Minibinder design against a DPANN ferredoxin

A proline in a surface loop, just past a cysteine, is the landmark of this site on a ferredoxin from the DPANN group of archaea. Beside it lies a second loop bearing an isoleucine and an arginine, and nearby helices supply lysines and glutamates.

Target sequence: MAKYRIEFERDKCIGARSCNEECPDNWEMKDDGKSDCSTKDIEEDQLECNMNAAKACPVNAIHIKNTENGEKLI

Starting binder, 91 residues: QFLFNFRRGSEAFLELYEYFKEAIRRYEGAEEILEAFEVFLDIYRENYPISELQERAARRALRRAAEEGNLERARRIFETVLESRREEALQ

A model of the two together, with the target as the first chain:
């Protein structure tokens, strides 16, 4: 089981491209002008860039939790 | 001088929220929306937490809409940012 889980409120995405710029390995702009992630199940070595994507989101649409203890990181 | 008496905190933010929510509906040009957005950010960042990365991302998205003359997208962007900041202030 992946250690972290991304929860993305895509309906709030305004197409700011910040998540793609901060974490291009997991975030891509789609044809409708919004972003999406390639995987919502991430491991420790993927956490920092996905946290940076979440922190840069101007509408706070990206949330990340620790699946082992339920702690919400963002 | 309608912004001089705004206060920090969730209740003060609701006054700011209601003001800009109504203003967004009344503006008829994407450049007016962008100008109002810059005023909102100036007030918000002085009184509430927002990172420079979040500000730049929001401003860039709205500026693109304004450059395209896309009024409806400019309104949607500002409204979505405004609603997100309201949710933060109420939590």
């Amino acid at each position: 089981m992946a250690k972290y889980r991304i929860e993305f409120e895509r309906d709030k995405c305004i197409g700011a491209r910040s998540c793609n710029e901060e974490c291009p390995d997991n975030w891509e702009m789609k044809d409708d002008g919004k972003s999406d992630c390639s995987t919502k199940d991430i491991e420790e070595d993927q956490l920092e860039c996905n946290m940076n994507a979440a922190k840069a989101c101007p509408v706070n649409a990206i949330h990340i939790k620790n699946t082992e203890n339920g702690e919400k990181l963002i | 001088q309608f912004l001089f008496n705004f206060r920090r905190g969730s209740e003060a933010f609701l006054e700011l929220y209601e003001y800009f929510k109504e203003a967004i509906r009344r503006y008829e040009g994407a450049e007016e929306i962008l100008e109002a957005f810059e005023v909102f950010l100036d007030i918000y960042r002085e009184n509430y937490p927002i990172s420079e990365l979040q500000e730049r991302a929001a401003r860039r998205a709205l500026r693109r809409a304004a450059e395209e003359g896309n009024l409806e997208r400019a309104r949607r962007i500002f409204e979505t940012v405004l609603e997100s900041r309201r949710e933060e202030a109420l939590q």

The binder meets the target with helices 3 and 4. Each mutant is made from the current lead, initially the starting design, and compared with it. All structures and outcomes here come from computation, and no affinity has been measured.

Mutant 1. Gln54→Trp, in binder helix 3, is predicted to be severely damaging. The glutamine lies against target Ala56 and Pro58 and hydrogen-bonds to Asn60 and the Cys57 backbone. With tryptophan, the binder cannot be placed reliably on the target. The large ring probably neither fits this spot nor replaces the amide's bonds.

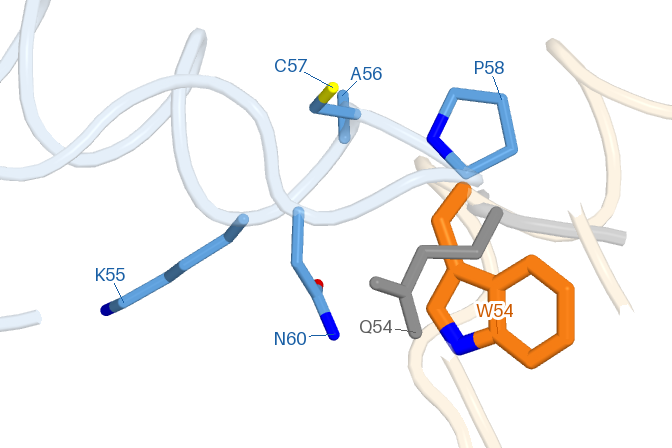
Binder Gln54→Trp near target Ala56, Cys57, Pro58 and Asn60, with the old side chain in gray, the new one in orange and target residues in blue. Throughout, dashed lines are the polar contacts of just the one model drawn; the text follows the consensus of the predictions, so the two can differ.

Mutant 2. Ala58→Val, also in helix 3, ranks worse. Both side chains touch target Pro58, but with valine, binder Ala61 loses target Ala16 and binder Thr80 loses target Val59. The extra branching may hold the binder slightly off the surface.

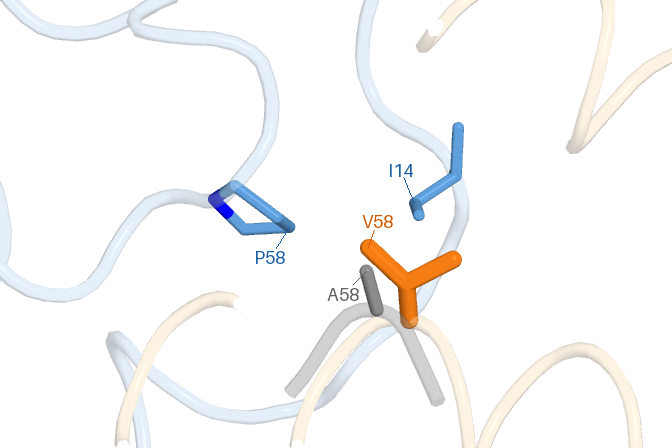
Binder Ala58→Val beside target Ile14 and Pro58.

Mutant 3. For Ser84→Tyr, in helix 4, the predicted effect is strongly negative. The serine rests against target Val59 and hydrogen-bonds to its backbone. Tyrosine reaches target Lys12, Val59 and Asn60, bonding to the last, and binder Arg64 comes against target Arg17. However, the backbone bond is lost, as is the salt bridge from binder Glu87 to target Lys12. The ring seems to gain its contacts by disturbing the existing fit.

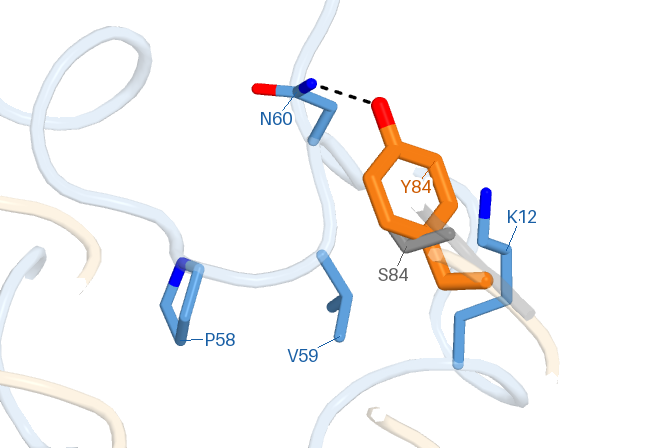
Binder Ser84→Tyr among target Lys12, Pro58, Val59 and Asn60.

Mutant 4. Ser84→Met is predicted to be damaging, though less so than tyrosine. Methionine spreads over target Pro58, Val59 and Asn60, and binder Gln54 gains contact with target Cys57. The serine's hydrogen bond and the Glu87 salt bridge again disappear, and binder Ala58 and Arg85 both lose their hold on target Pro58. Together, the two substitutions suggest that position 84 has little spare room.

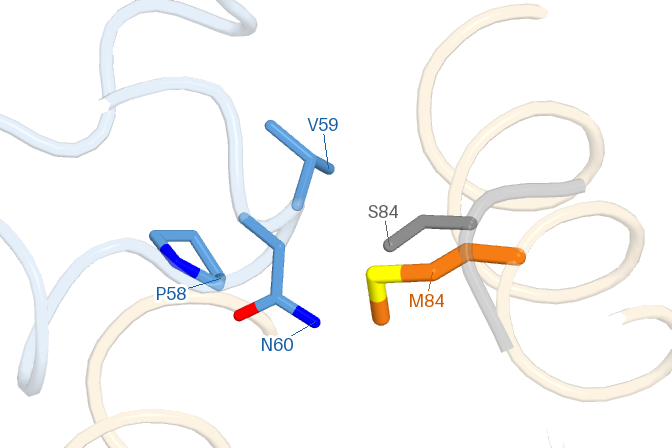
Binder Ser84→Met next to target Pro58, Val59 and Asn60.

Mutant 5. Tyr27→Ala, in a binder loop, together with Thr80→Gln, in helix 4, ranks better and becomes the current lead. Position 27 has no lasting contact with the target in either form. Gln80 keeps the threonine's contacts with target Lys12 and Ile14 but drops Val59, and binder Ser84 loses its hydrogen bond to the Val59 backbone, so that bond appears dispensable. The contacts do not explain the gain, and neither change can be credited alone.

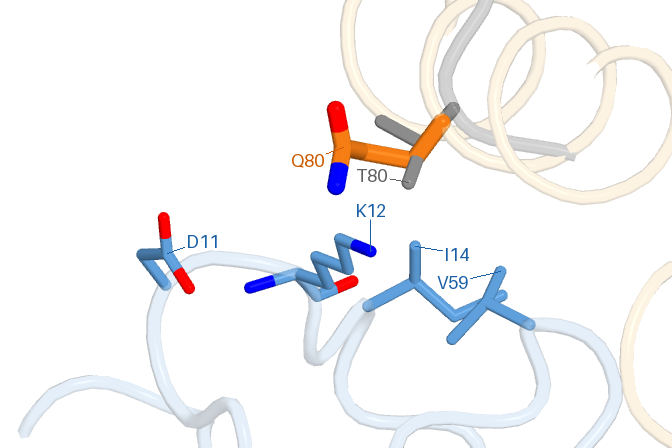
Binder Thr80→Gln near target Asp11, Lys12, Ile14 and Val59.

Mutant 6. Glu87→Gln, in helix 4, has a negative predicted effect. The glutamate forms a salt bridge with target Lys12, whereas glutamine, similar in size but neutral, makes no stable contact. This points to the charge as what matters, and it fits the loss of the same bridge in both Ser84 mutants.

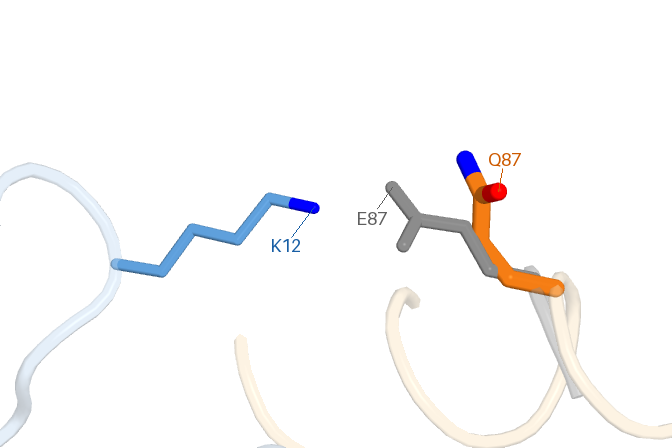
Binder Glu87→Gln opposite target Lys12.

Mutant 7. Glu88→Gln, one residue along, is predicted to be tolerated, ranking about level with the current lead, which is kept. The glutamate's hydrogen bond to target Asn60 fades to a glancing contact. That bond apparently contributes little, perhaps because water competes for it.

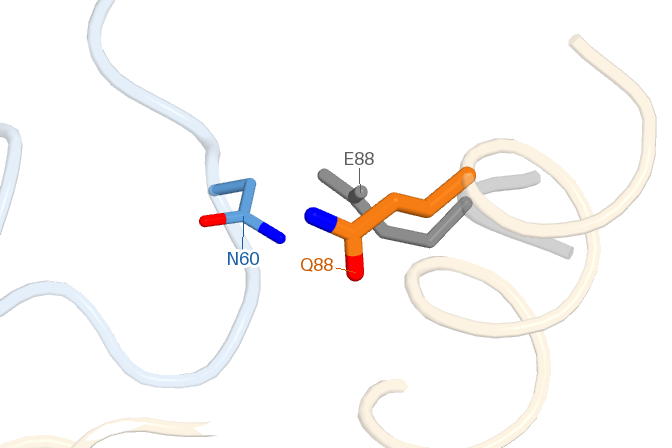
Binder Glu88→Gln beside target Asn60.

Mutant 8. Arg76→Lys, in helix 4, leaves the ranking essentially unchanged and is not carried forward. In the current lead, the arginine only brushes target Cys13, Ile14 and Lys34, and the lysine has no persistent partner. With the charge preserved, there seems to be little to lose.

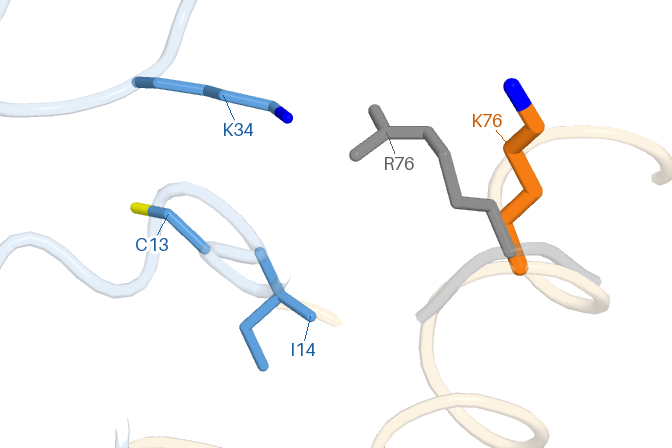
Binder Arg76→Lys near target Cys13, Ile14 and Lys34.

Mutant 9. Arg64→Glu, in helix 3, is predicted to be advantageous, and this mutant takes over as the current lead. The binder's arginine sits close to target Arg17, positive against positive, while the glutamate forms a salt bridge with it. Turning a repulsion into an attraction is the likely source of the gain.

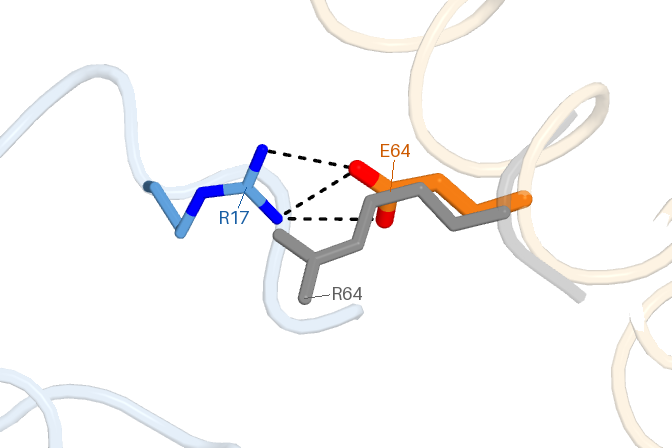
Binder Arg64→Glu facing target Arg17.

Mutant 10. Arg60→Lys, a turn earlier in helix 3, ranks far worse. Both residues form a salt bridge with target Glu21 and lie near the like charge of Arg17, but only arginine hydrogen-bonds to the backbone of target Ala16. Its broad guanidinium group can serve several partners at once, which lysine's single amino group seems unable to do here.

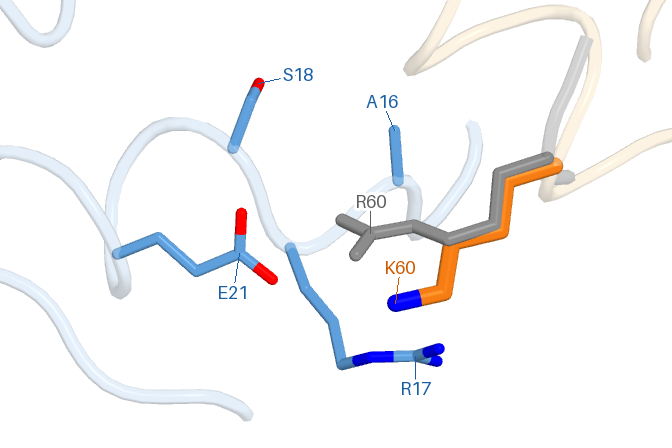
Binder Arg60→Lys among target Ala16, Arg17, Ser18 and Glu21.

Mutant 11. Combining Ala57→Gln and Ala58→Tyr in helix 3 has a strongly negative predicted effect. Both alanines sit against target Pro58, and with the larger pair no dependable arrangement of the complex emerges. Crowding around the proline is plausible, as with valine at binder position 58, but the blame cannot be divided between the two changes.

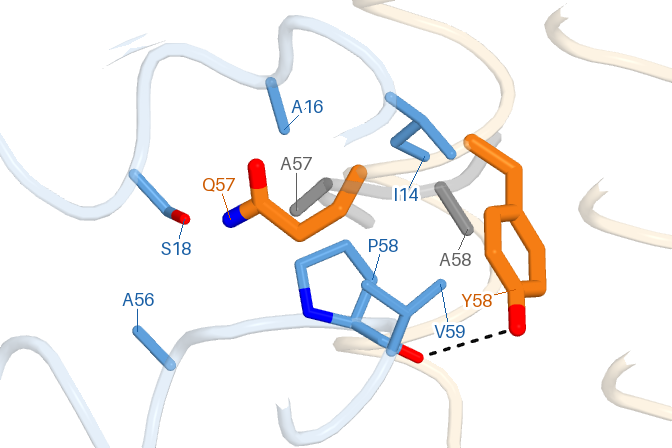
Binder Ala57→Gln and Ala58→Tyr near target Ile14, Ala16, Ala56 and Pro58.

Mutant 12. Ala58→Arg in helix 3, paired with Arg76→His in helix 4, is predicted to be damaging. Binder Arg58 still touches target Pro58 and bonds to its backbone, while binder Arg85 loses its own bond there. Binder Gln54 gains contacts with target Lys55 and Cys57, and binder Ala61 with target Ala16. In the current lead, Arg76 now hydrogen-bonds to the backbones of target Asp11 and Cys13, close to the like charge of Lys34. Histidine keeps only the Cys13 bond and leans on target Ile14. Either change could be responsible, although every mutant that enlarges binder Ala58 has ranked worse.

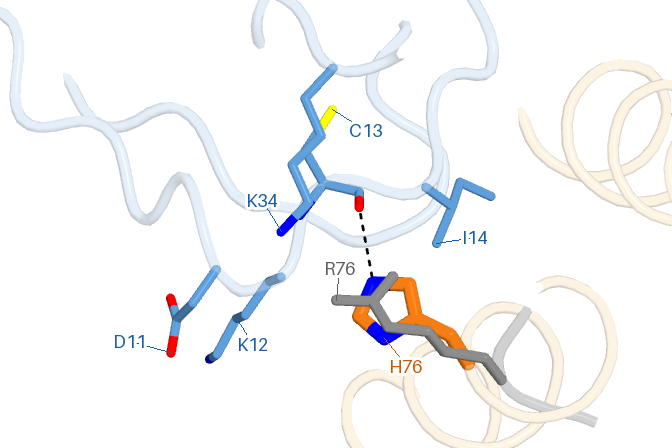
Binder Arg76→His near target Asp11, Cys13, Ile14 and Lys34.

Mutant 13. With Leu53→Arg, in helix 3, the predicted effect is positive, making this the current lead. Leucine touches only target Ala56. Arginine preserves that contact, extends to Ser18 and forms salt bridges with target Glu21 and Glu22. Its long stem probably stands in for the leucine while its charged tip engages the acidic patch.

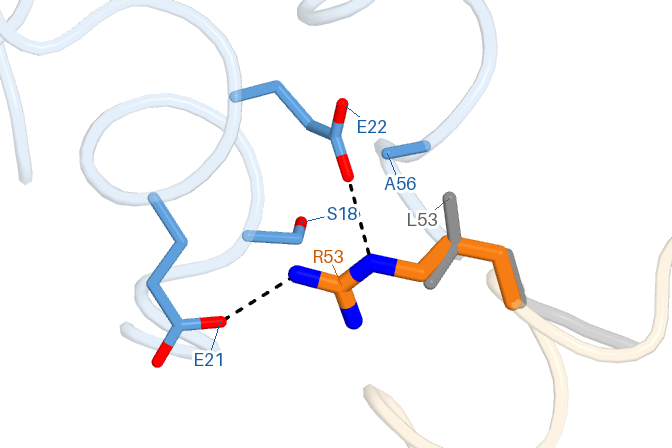
Binder Leu53→Arg with target Ser18, Glu21, Glu22 and Ala56.

Mutant 14. Leu16→Asp, in binder helix 1, ranks worse. Neither residue makes sustained contact with the target, so the interface offers no explanation. Aspartate is a poor helix former and cannot replace leucine's hydrophobic packing, so the cost may lie in the binder's own fold.

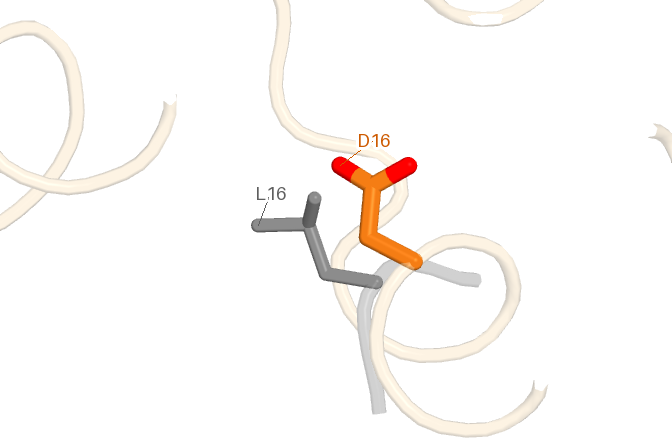
Binder Leu16→Asp, with no target residue close enough to be drawn.

Mutant 15. Val39→Ile, in helix 2, is predicted to be tolerated but brings no clear gain, so valine stays. Neither side chain engages the target, and exchanging one branched hydrophobic residue for another probably disturbs little.

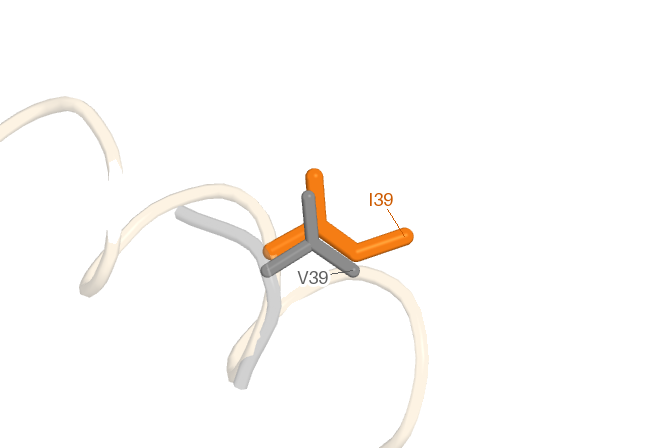
Binder Val39→Ile, with no target residue in range.

Mutant 16. The predicted effect of Gln54→Val, in helix 3, is negative. Valine retains the contacts with target Ala56 and Pro58 but cannot hydrogen-bond to Asn60 or the Cys57 backbone. Since smaller and larger hydrophobic replacements both rank worse, the glutamine's amide appears to be the important feature.

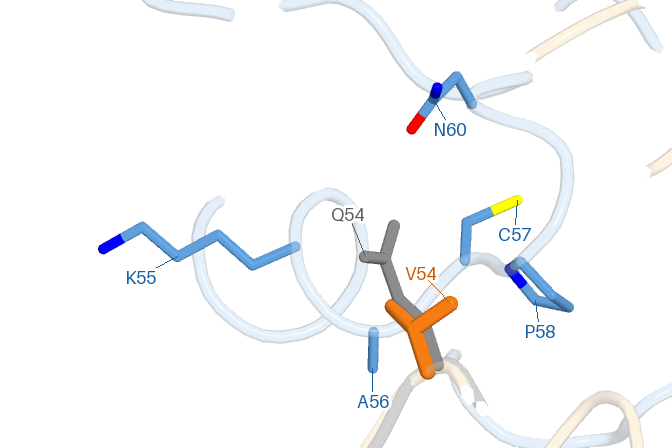
Binder Gln54→Val beside target Ala56, Cys57, Pro58 and Asn60.

Mutant 17. Leu14→Glu, in helix 1, ranks about the same and is not adopted. This binder position stays clear of the target with either residue. It may accept a charge more readily than position 16 because it is more exposed, or because glutamate suits a helix better than aspartate does.

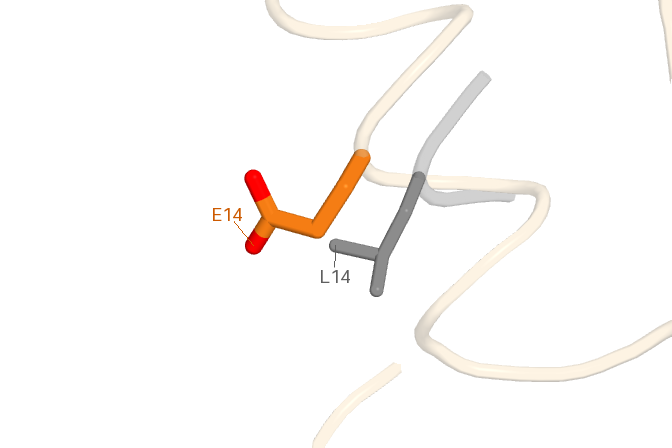
Binder Leu14→Glu, with no target residue nearby to show.

The best design overall is mutant 13, which carries Tyr27→Ala, Leu53→Arg, Arg64→Glu and Thr80→Gln. It ranks far better than the starting design, and its interface is predicted with confidence.

Final binder: QFLFNFRRGSEAFLELYEYFKEAIRRAEGAEEILEAFEVFLDIYRENYPISERQERAARRALREAAEEGNLERARRIFEQVLESRREEALQ

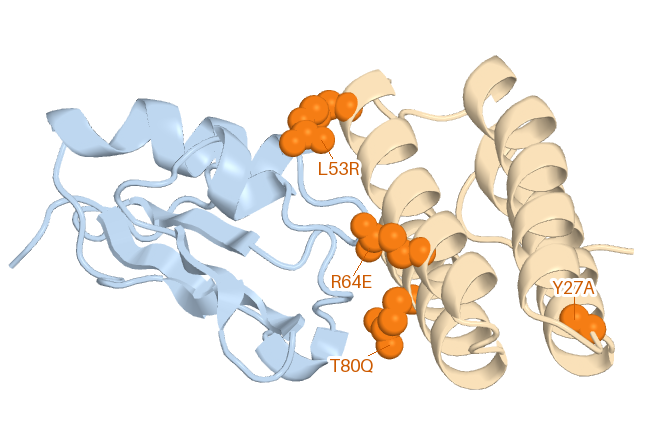
The whole final complex, with the target in pale blue, the binder in pale orange and the side chains that differ from the start as orange spheres.

Against this target, the predictions favor a close fit around Pro58 and its loop, flanked by matched charges. On the binder, that means alanines at 57 and 58, a small residue such as serine at 84 against target Val59, and glutamine at 54 to bond with target Asn60 and the Cys57 backbone. Arginine is favored at 60, where it reaches both target Glu21 and the Ala16 backbone, and at 53, facing target Glu21 and Glu22. Glutamates at 64 and 87 answer target Arg17 and Lys12. Binder Arg73, Ile77 and Gln80 surround target Ile14, though none is tested alone, while positions 76 and 88 accept conservative changes.

The predictions argue against added bulk at binder positions 58 and 84, even when it brings new contacts, and against hydrophobic replacements at 54. They also disfavor lysine at 60, a positive charge at 64, loss of the negative charge at 87, and aspartate at 16, away from the interface.